The target was subunit E of an NAD(P)H-dependent oxidoreductase from Acidobacteriota, or possibly one domain of it. Its binding site was a largely hydrophobic patch of helices and loops, bordered by charged side chains.

Target sequence: MQIEKTKIDEIIMKYGKRKEHLLAMLLDCQEEFYHLPKEALKEISEKTGTPFVKVLSAATFFRAFSLKPVGKYPIHVCMGTACHVKGAPRLLEAFERELGIKLGETTKDSLFSINTVNCLGCCGLAPVVTVGKDVHGKLKQVNVPQILKKYRPKEA

Starting 94-residue minibinder: NRFLRRLKRLQREYLEAMKNGDDKAKEKVLAEIEELADEAEGSFSKEKRLAEFVKLYLIYRNEPPSSKYARRIARKFDADIEEKMAELEAELNQ

In silico complex, binder last:
């Protein structure tokens, strides 16, 4: 809690506590914590003088934000038109099957989470998936186990 | 719809002012968006909120963070704004 509050305060002060920079604050929080903790939203509301309802409204308006805890390596399956026609829904199913979780959930070990995005701007690489900060293009279902293995702890 | 036409025009004007480095034009457009949001007061919270979120988005777009992650996510904001505008337009045309 106190460590999160310290980082949240740093983010707010980076933008001078100015409420017109609300999106930048939310995005930095999302990058730091991989979701928007309720504590971050409360602190932003208090420190910027923005009603909490308005902070929450902004956080839910933009689909790029997640209010739920996310894994260390968030998986985002692009569902833009080009990716959809090239099999993104089946890729989503393959990730759900391999990880034993559904869209919007996080694995029990908190390593992976699954979400969708509308467009990554990488149409030439369709279908595209991001894992953590890594971009994986031209994916097929058979690739899913091998990609995930790169992020899992080594086993003896 | 007149609200959406004005909002879309103001969005385009801001992006052009941003490209030209015209700080006075940027400030003028943000004030006009705020006026547009205030004109929607008491009418429809969806219109007011959309105008407010477009304003927030444009401010962010003008000074985006340097992080590769943040820039990638910010491209999603464009799609979210366009989708919400299309949804509102469809509701008003029923």
């Amino acid at each position: 809690m106190q460590i999160e509050k310290t980082k949240i305060d740093e983010i707010i002060m980076k933008y001078g506590k100015r409420k017109e920079h609300l999106l930048a604050m939310l995005l930095d929080c999302q990058e730091e914590f991989y979701h928007l903790p309720k504590e971050a939203l409360k602190e932003i509301s208090e420190k910027t003088g923005t009603p909490f309802v308005k902070v929450l409204s902004a956080a839910t308006f933009f689909r790029a934000f997640s209010l739920k805890p996310v894994g260390k390596y968030p998986i985002h399956v692009c569902m833009g038109t080009a990716c959809h026609v090239k099999g993104a829904p089946r890729l989503l199913e393959a990730f759900e099957r391999e990880l034993g979780i559904k869209l919007g959930e996080t694995t029990k070990d908190s390593l992976f989470s699954i979400n969708t995005v509308n467009c990554l701007g990488c149409c030439g690489l369709a279908p595209v998936v991001t894992v953590g900060k890594d971009v994986h293009g031209k994916l097929k279902q058979v690739n899913v186990p091998q990609i995930l293995k790169k992020y899992r702890p080594k086993e003896a | 719809n007149r609200f959406l036409r004005r909002l879309k025009r103001l969005q385009r004007e801001y992006l052009e002012a941003m490209k030209n480095g015209d700080d006075k034009a940027k400030e003028k457009v943000l004030a006009e968006i705020e006026e547009l949001a205030d004109e929607a007061e008491g009418s429809f919270s969806k219109e007011k909120r959309l105008a407010e979120f477009v304003k927030l988005y444009l401010i962010y777009r003008n000074e985006p963070p340097s992080s590769k992650y943040a820039r990638r996510i910010a491209r999603k904001f464009d799609a979210d704004i366009e989708e919400k505008m299309a949804e509102l337009e469809a509701e008003l045309n029923q």

The binder approached with its third and fourth helices, covering target L22, L23, A24 and L27 on one side and target F61, F62 and F65 on the other. Target E20, E31, S57 and R63 lay around the edge. All structures and binding effects here came from computation, not measurement. Each trial was made on, and compared with, the best design up to that point, which I call the working design.

Trial 1 paired R49K with L50S, and predicted affinity was much lower. In helix 3, binder R49 had hydrogen-bonded to target S57 while L50 leaned on target F61. The variant could not be placed reliably, so its contacts were unknown. Serine offers little surface to an aromatic ring, which may have mattered, but the lysine could not be cleared of blame.

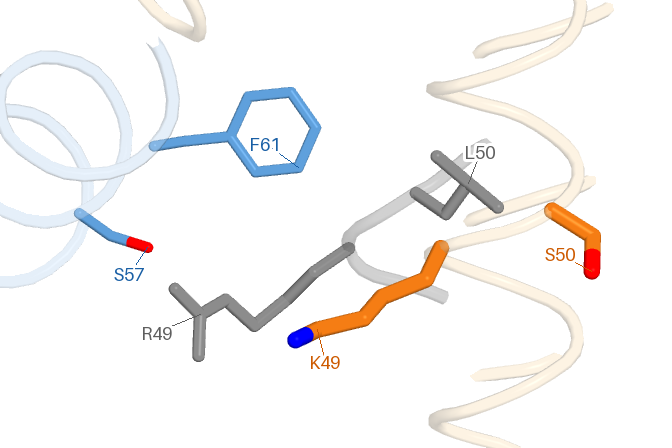
R49K and L50S overlaid on the earlier pose near target S57 and F61, with old side chains gray, new ones orange and target residues blue. Dashes in these pictures mark polar contacts in a single prediction; a bond that most other predictions lack is treated as absent in the text.

Trial 2 tried F53L and Y69I, with a strongly negative predicted effect. Binder F53 had rested against target S57, A58, F61 and F62, and Y69, in helix 4, against target E31. Both swaps replaced a flat ring with a branched aliphatic chain. With no trustworthy pose, I could not tell which fitted badly.

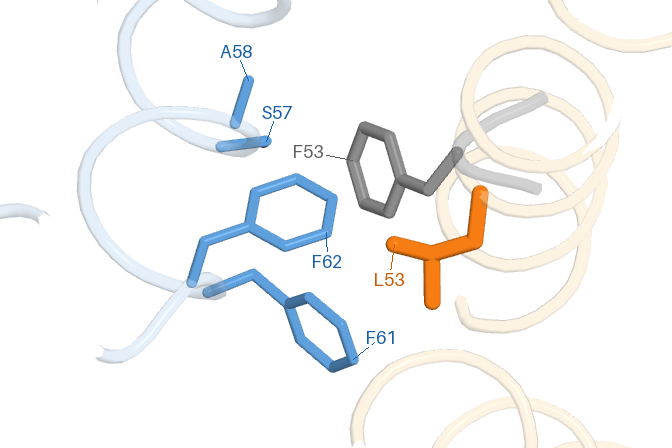
F53L beside target S57, A58, F61 and F62.

In trial 3, L56F and E87Y gave much lower predicted affinity. Binder L56 had nestled against target E20, L22 and L23, whereas E87 had no lasting contact. The new pose was uncertain, but a rigid ring may have been too bulky for the leucine's place.

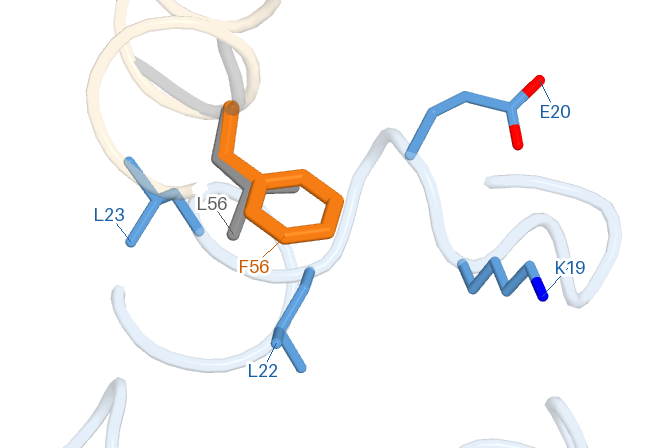
L56F overlaid on the earlier pose near target E20, L22 and L23.

Trial 4 combined Y60W with R72Y, and the predicted effect was sharply negative, with no dependable pose. Binder Y60 had covered target L23, A24 and L27, while R72 made no consistent contact. I would suspect crowding by the larger indole, although the swaps were not separated.

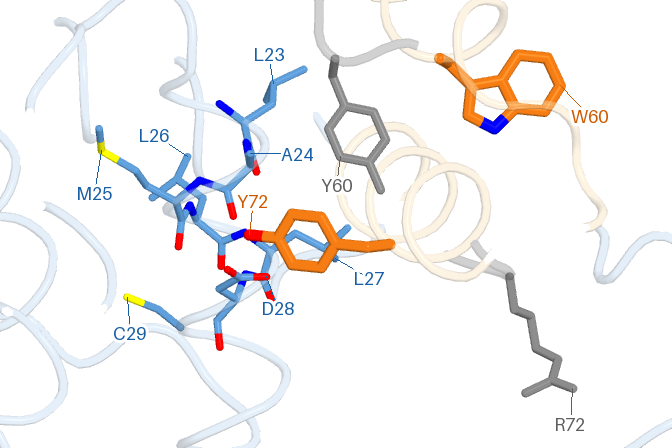
Y60W and R72Y overlaid on the earlier pose near target L23, A24, L27 and D28.

For trial 5, L56W plus A70L, predicted affinity was far lower. Both swaps added bulk at existing contacts, binder 56 by target L22 and L23, and binder 70 by target L27. The complex could not be modelled with confidence, but the result echoed the earlier attempt to put a ring at 56.

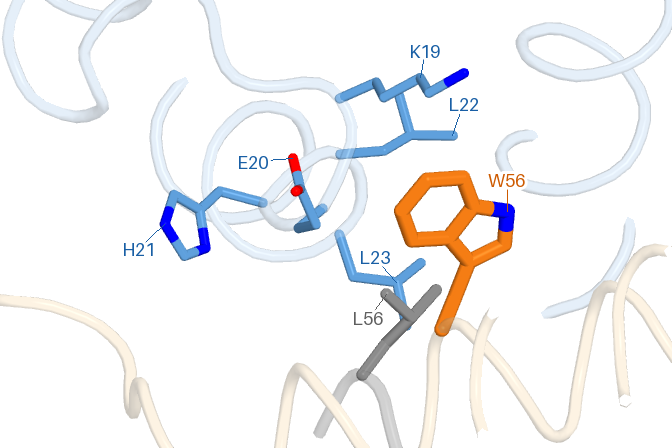
L56W beside target E20, L22 and L23.

Trial 6 introduced R49N and F77Y, and the predicted effect was heavily negative. Asparagine shortened the binder side chain that had reached target S57. Binder F77 had sat among target L23, F62, A64 and F65, greasy surroundings where a hydroxyl might find no partner. No reliable pose emerged to check that idea.

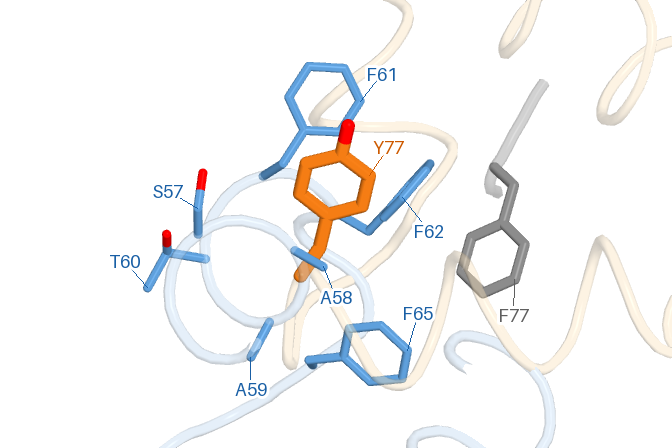
F77Y overlaid on the earlier pose near target F61, F62 and F65.

With L56R and F77L in trial 7, predicted affinity was much lower and the placement unresolved. One swap brought a charge to the binder position facing target L22 and L23, and the other removed the ring beside target F62 and F65. Either could plausibly have disrupted the hydrophobic center. The starting sequence remained the working design.

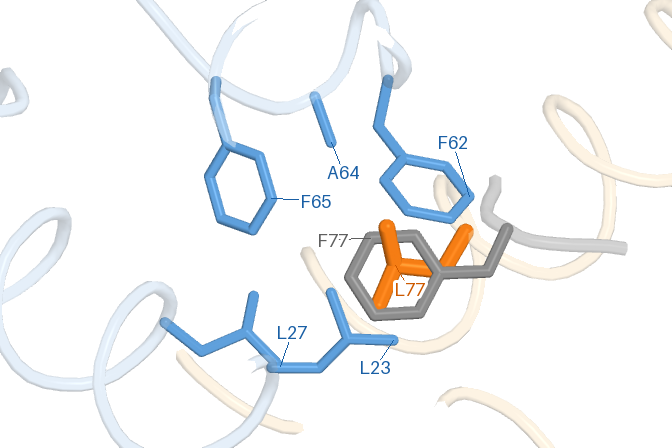
F77L beside target L23, F62, A64 and F65.

Trial 8 made E63R and A70R, and predicted affinity was higher. Binder R70 kept the alanine's contact with target L27 and added salt bridges to target D28 and E31, while binder S67 lost its hydrogen bond to E31. Arginine suits such a boundary, with a nonpolar stem for the leucine and a charged tip for the acids. In the binder's loop, position 63 went from grazing target H21 to resting on target Y15. The salt bridges were the likelier explanation, though not isolated, and both swaps entered the working design.

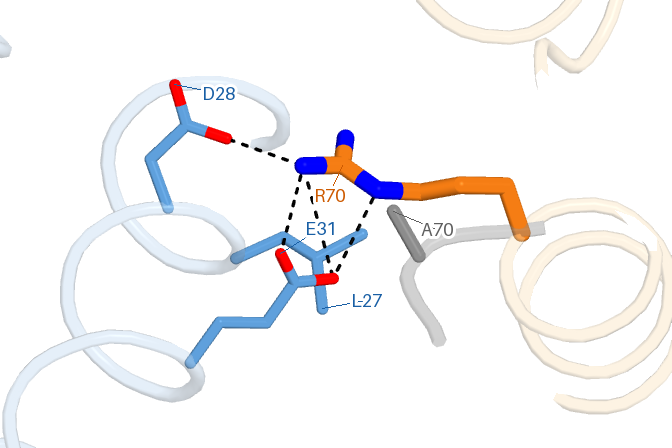
A70R beside target L27, D28 and E31.

The swaps in trial 9 were F44E and F53N, and the predicted effect was positive. Binder loop position 44 had no persistent target contact before or after. Binder N53 still met target F61 and F62 but no longer S57 or A58. Meanwhile binder R49 gained hydrogen bonds to target T60 and the S57 backbone, and settled against F61, although binder I73 lost target A64 and I81 lost F61. A smaller, polar residue at 53 may have let the helix seat differently, or F44E may have acted indirectly. Both were kept.

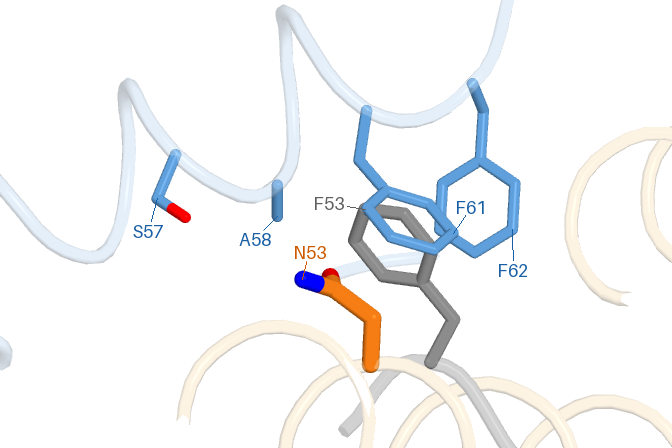
F53N beside target S57, A58, F61 and F62.

Trial 10 tested R49N with Y60K, giving lower predicted affinity. Binder N49 retained a hydrogen bond to target S57 but lost the arginine's other contacts. Binder K60 reached target L23 and A24 but not L27, and binder R63 left target Y15. A thin, charged lysine probably covered that hydrophobic surface less well than tyrosine, and small packing gains elsewhere did not compensate.

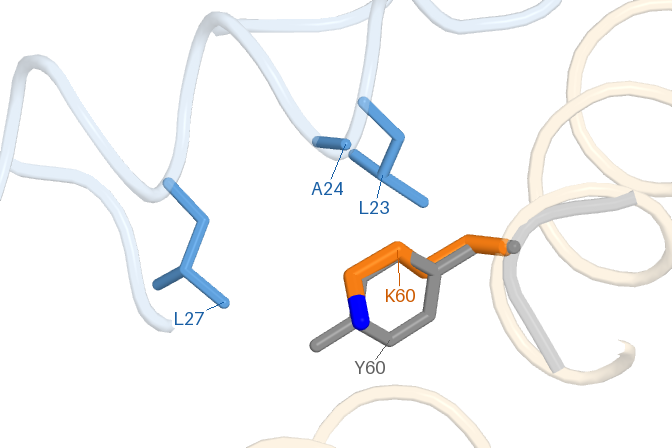
Y60K beside target L23, A24 and L27.

Trial 11, R49Q with R63K, left predicted affinity about the same. Binder Q49 only brushed target S57, binder K63 let go of target Y15, and binder I81 regained target F61. Losing so much for so little change suggested that neither arginine's contacts were essential, so the working design stood.

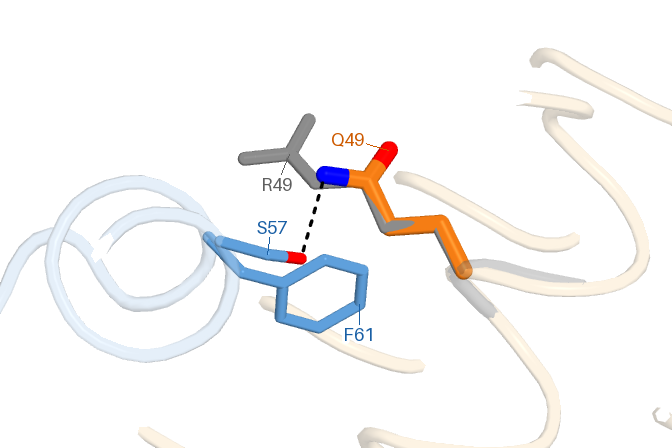
R49Q near target S57 and F61, with the old binder overlaid on the new pose.

In trial 12, the predicted effect of I81M and E83R was roughly neutral. In helix 4, binder M81 touched target F61 as well as F62. Binder 83 gave up its salt bridge to target R63 and instead lay against it, like charge to like charge. Extra packing may have offset the repulsion, or neither change mattered much. Neither was kept.

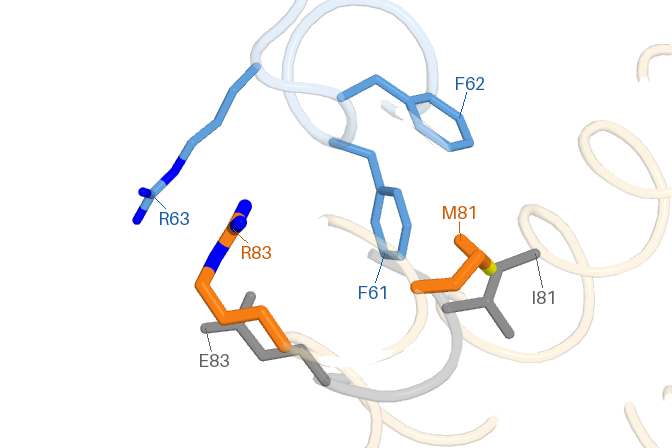
I81M and E83R beside target F61, F62 and R63.

Trial 13 brought R49G and N53E, and predicted affinity was lower. Binder G49 lost all the arginine's target contacts. Binder E53 hydrogen-bonded to target S57 and touched A58 and F61, but left F62. Since glutamine had been tolerated at 49, the cost might have come from glycine loosening the helix, or from a carboxylate beside a hydrophobic surface.

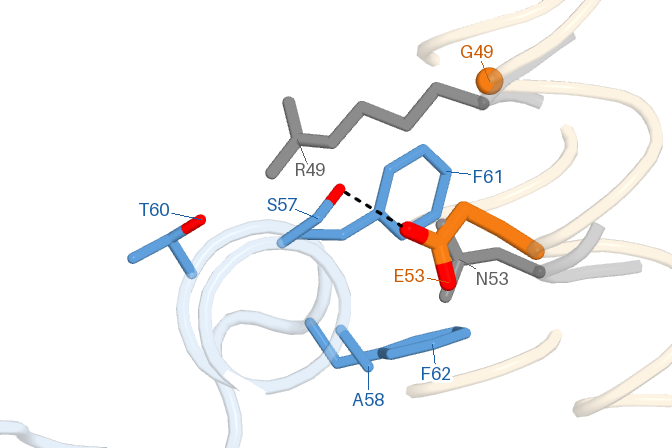
R49G and N53E near target S57, T60, F61 and F62.

R72Q and E83N, in trial 14, made no real difference to predicted affinity and were set aside. Binder 72 lost a faint contact with target L120, and binder N83 merely skimmed target R63 where the glutamate had formed a salt bridge. That ion pair seemed dispensable, as those at an exposed edge often are.

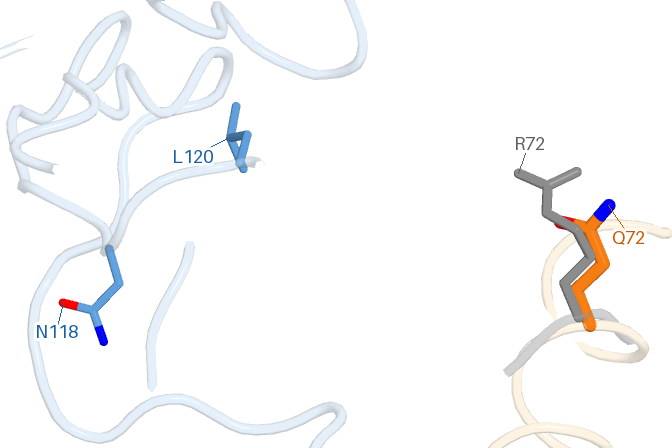
R72Q near target N118 and L120.

Trial 15 used R49I and Y69T, with an essentially neutral predicted effect. Binder I49 had only glancing contact with target S57 and F61, and binder T69 no longer reached target E31. Both positions therefore looked permissive in the working design, which stayed unchanged.

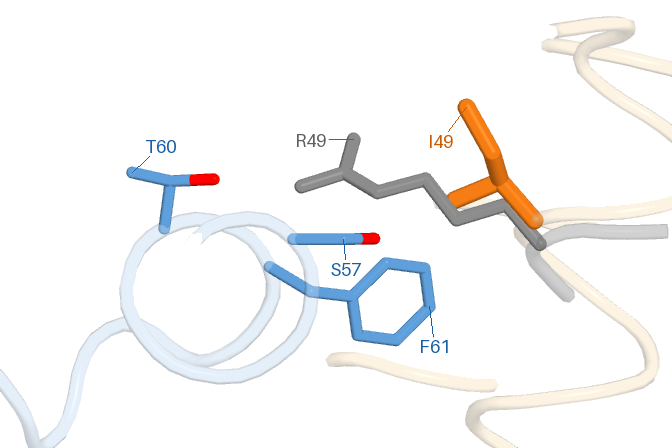
R49I near target S57, T60 and F61.

After N53Q and Y69H in trial 16, predicted affinity was about level. The longer amide at binder 53 added target A58 to its contacts with F61 and F62, and binder H69 hydrogen-bonded to target E31 where tyrosine had simply rested against it. These looked like equivalent ways to fill the same places, and neither was adopted.

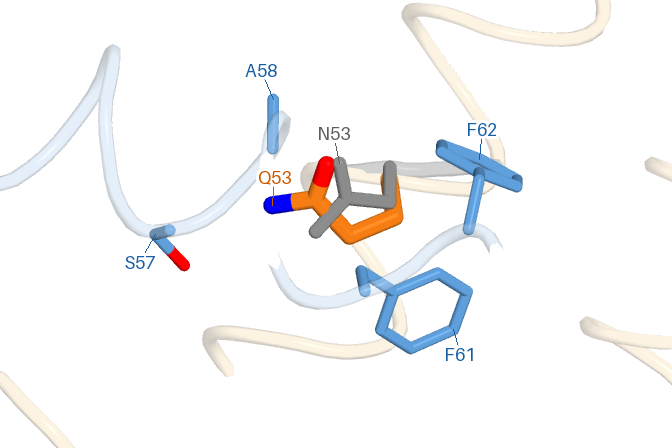
N53Q beside target S57, A58, F61 and F62.

Trial 17 made A74V and I81V, and the predicted effect was positive. Binder 74 had no stable target contact in either form, and binder V81 only lightly touched target F61 and F62, where isoleucine had pressed against F62. Elsewhere, binder N53 gained a hydrogen bond to target S57, and binder Y57 met target F62. The swapped residues' own contacts did not explain the gain, though a subtle repacking of the helices might. Both joined the working design.

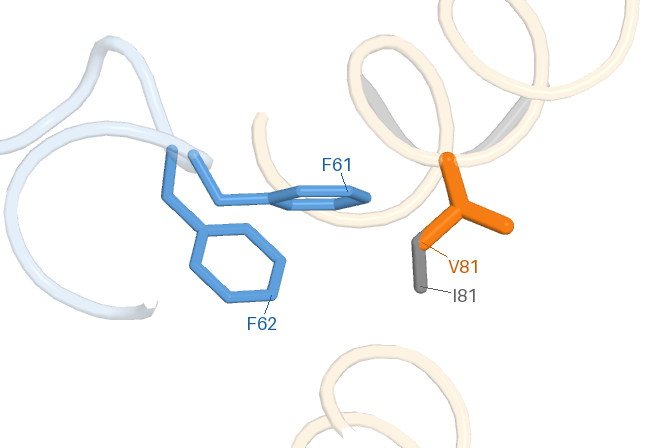
I81V beside target F61 and F62.

Trial 18 combined Y69H with K76Q, and predicted affinity was practically unchanged. Binder H69 again hydrogen-bonded to target E31 and now also touched target K133, while binder Q76 came just within reach of target R63. These peripheral additions apparently counted for little and were not carried forward.

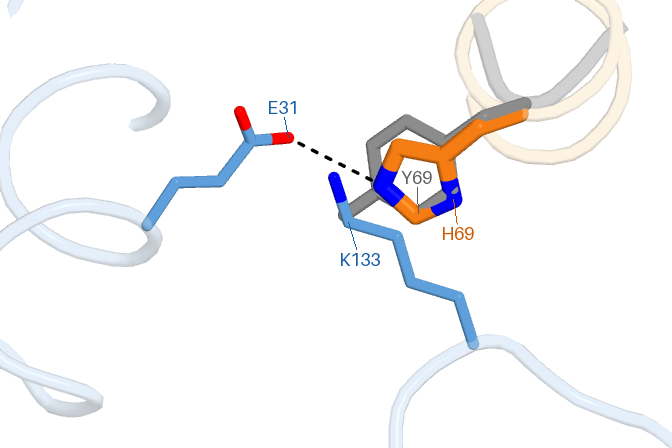
Y69H near target E31 and K133, with the old binder overlaid on the new pose.

The best design overall was the one from trial 17, carrying F44E, F53N, E63R, A70R, A74V and I81V. Its interface was modelled with confidence, and its predicted affinity was much higher than at the start.

Final sequence: NRFLRRLKRLQREYLEAMKNGDDKAKEKVLAEIEELADEAEGSESKEKRLAENVKLYLIYRNRPPSSKYRRRIVRKFDADVEEKMAELEAELNQ

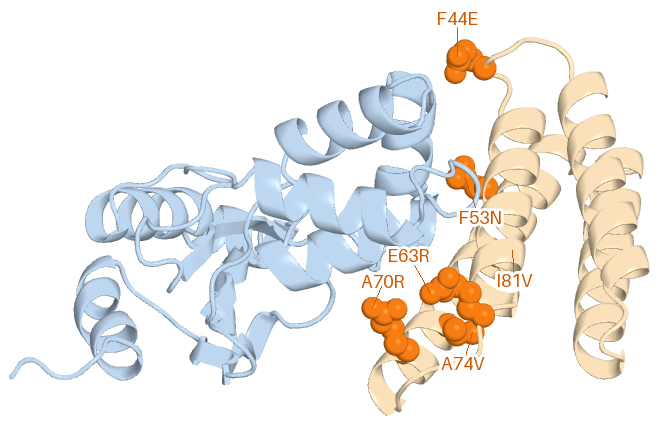
The final complex, with the target pale blue, the binder pale orange and side chains that differ from the start as orange spheres.

Taken together, with the caution that swaps always came in pairs, the predictions favored keeping a closely fitted hydrophobic center: binder L56 against target L22 and L23, binder Y60 over target L23, A24 and L27, and binder F77 among target L23, F62 and F65. Every pair that altered one of these had lower predicted affinity. Binder L50 and K84 stayed against target F61, and D80 engaged target R63.

Around that center, the predictions favored arginine at binder 70, spanning target L27, D28 and E31, and a neutral amide at binder 53, beside target S57, F61 and F62. Valines at binder 74 and 81 were favored together. Binder 49, 63, 69, 72 and 83 tolerated some substitutions despite lost contacts, and extra edge contacts brought no clear predicted gain. The swaps to avoid, on this evidence, were rings or a positive charge at 56, tryptophan or lysine at 60, tyrosine or leucine at 77, and glycine at 49 combined with glutamate at 53.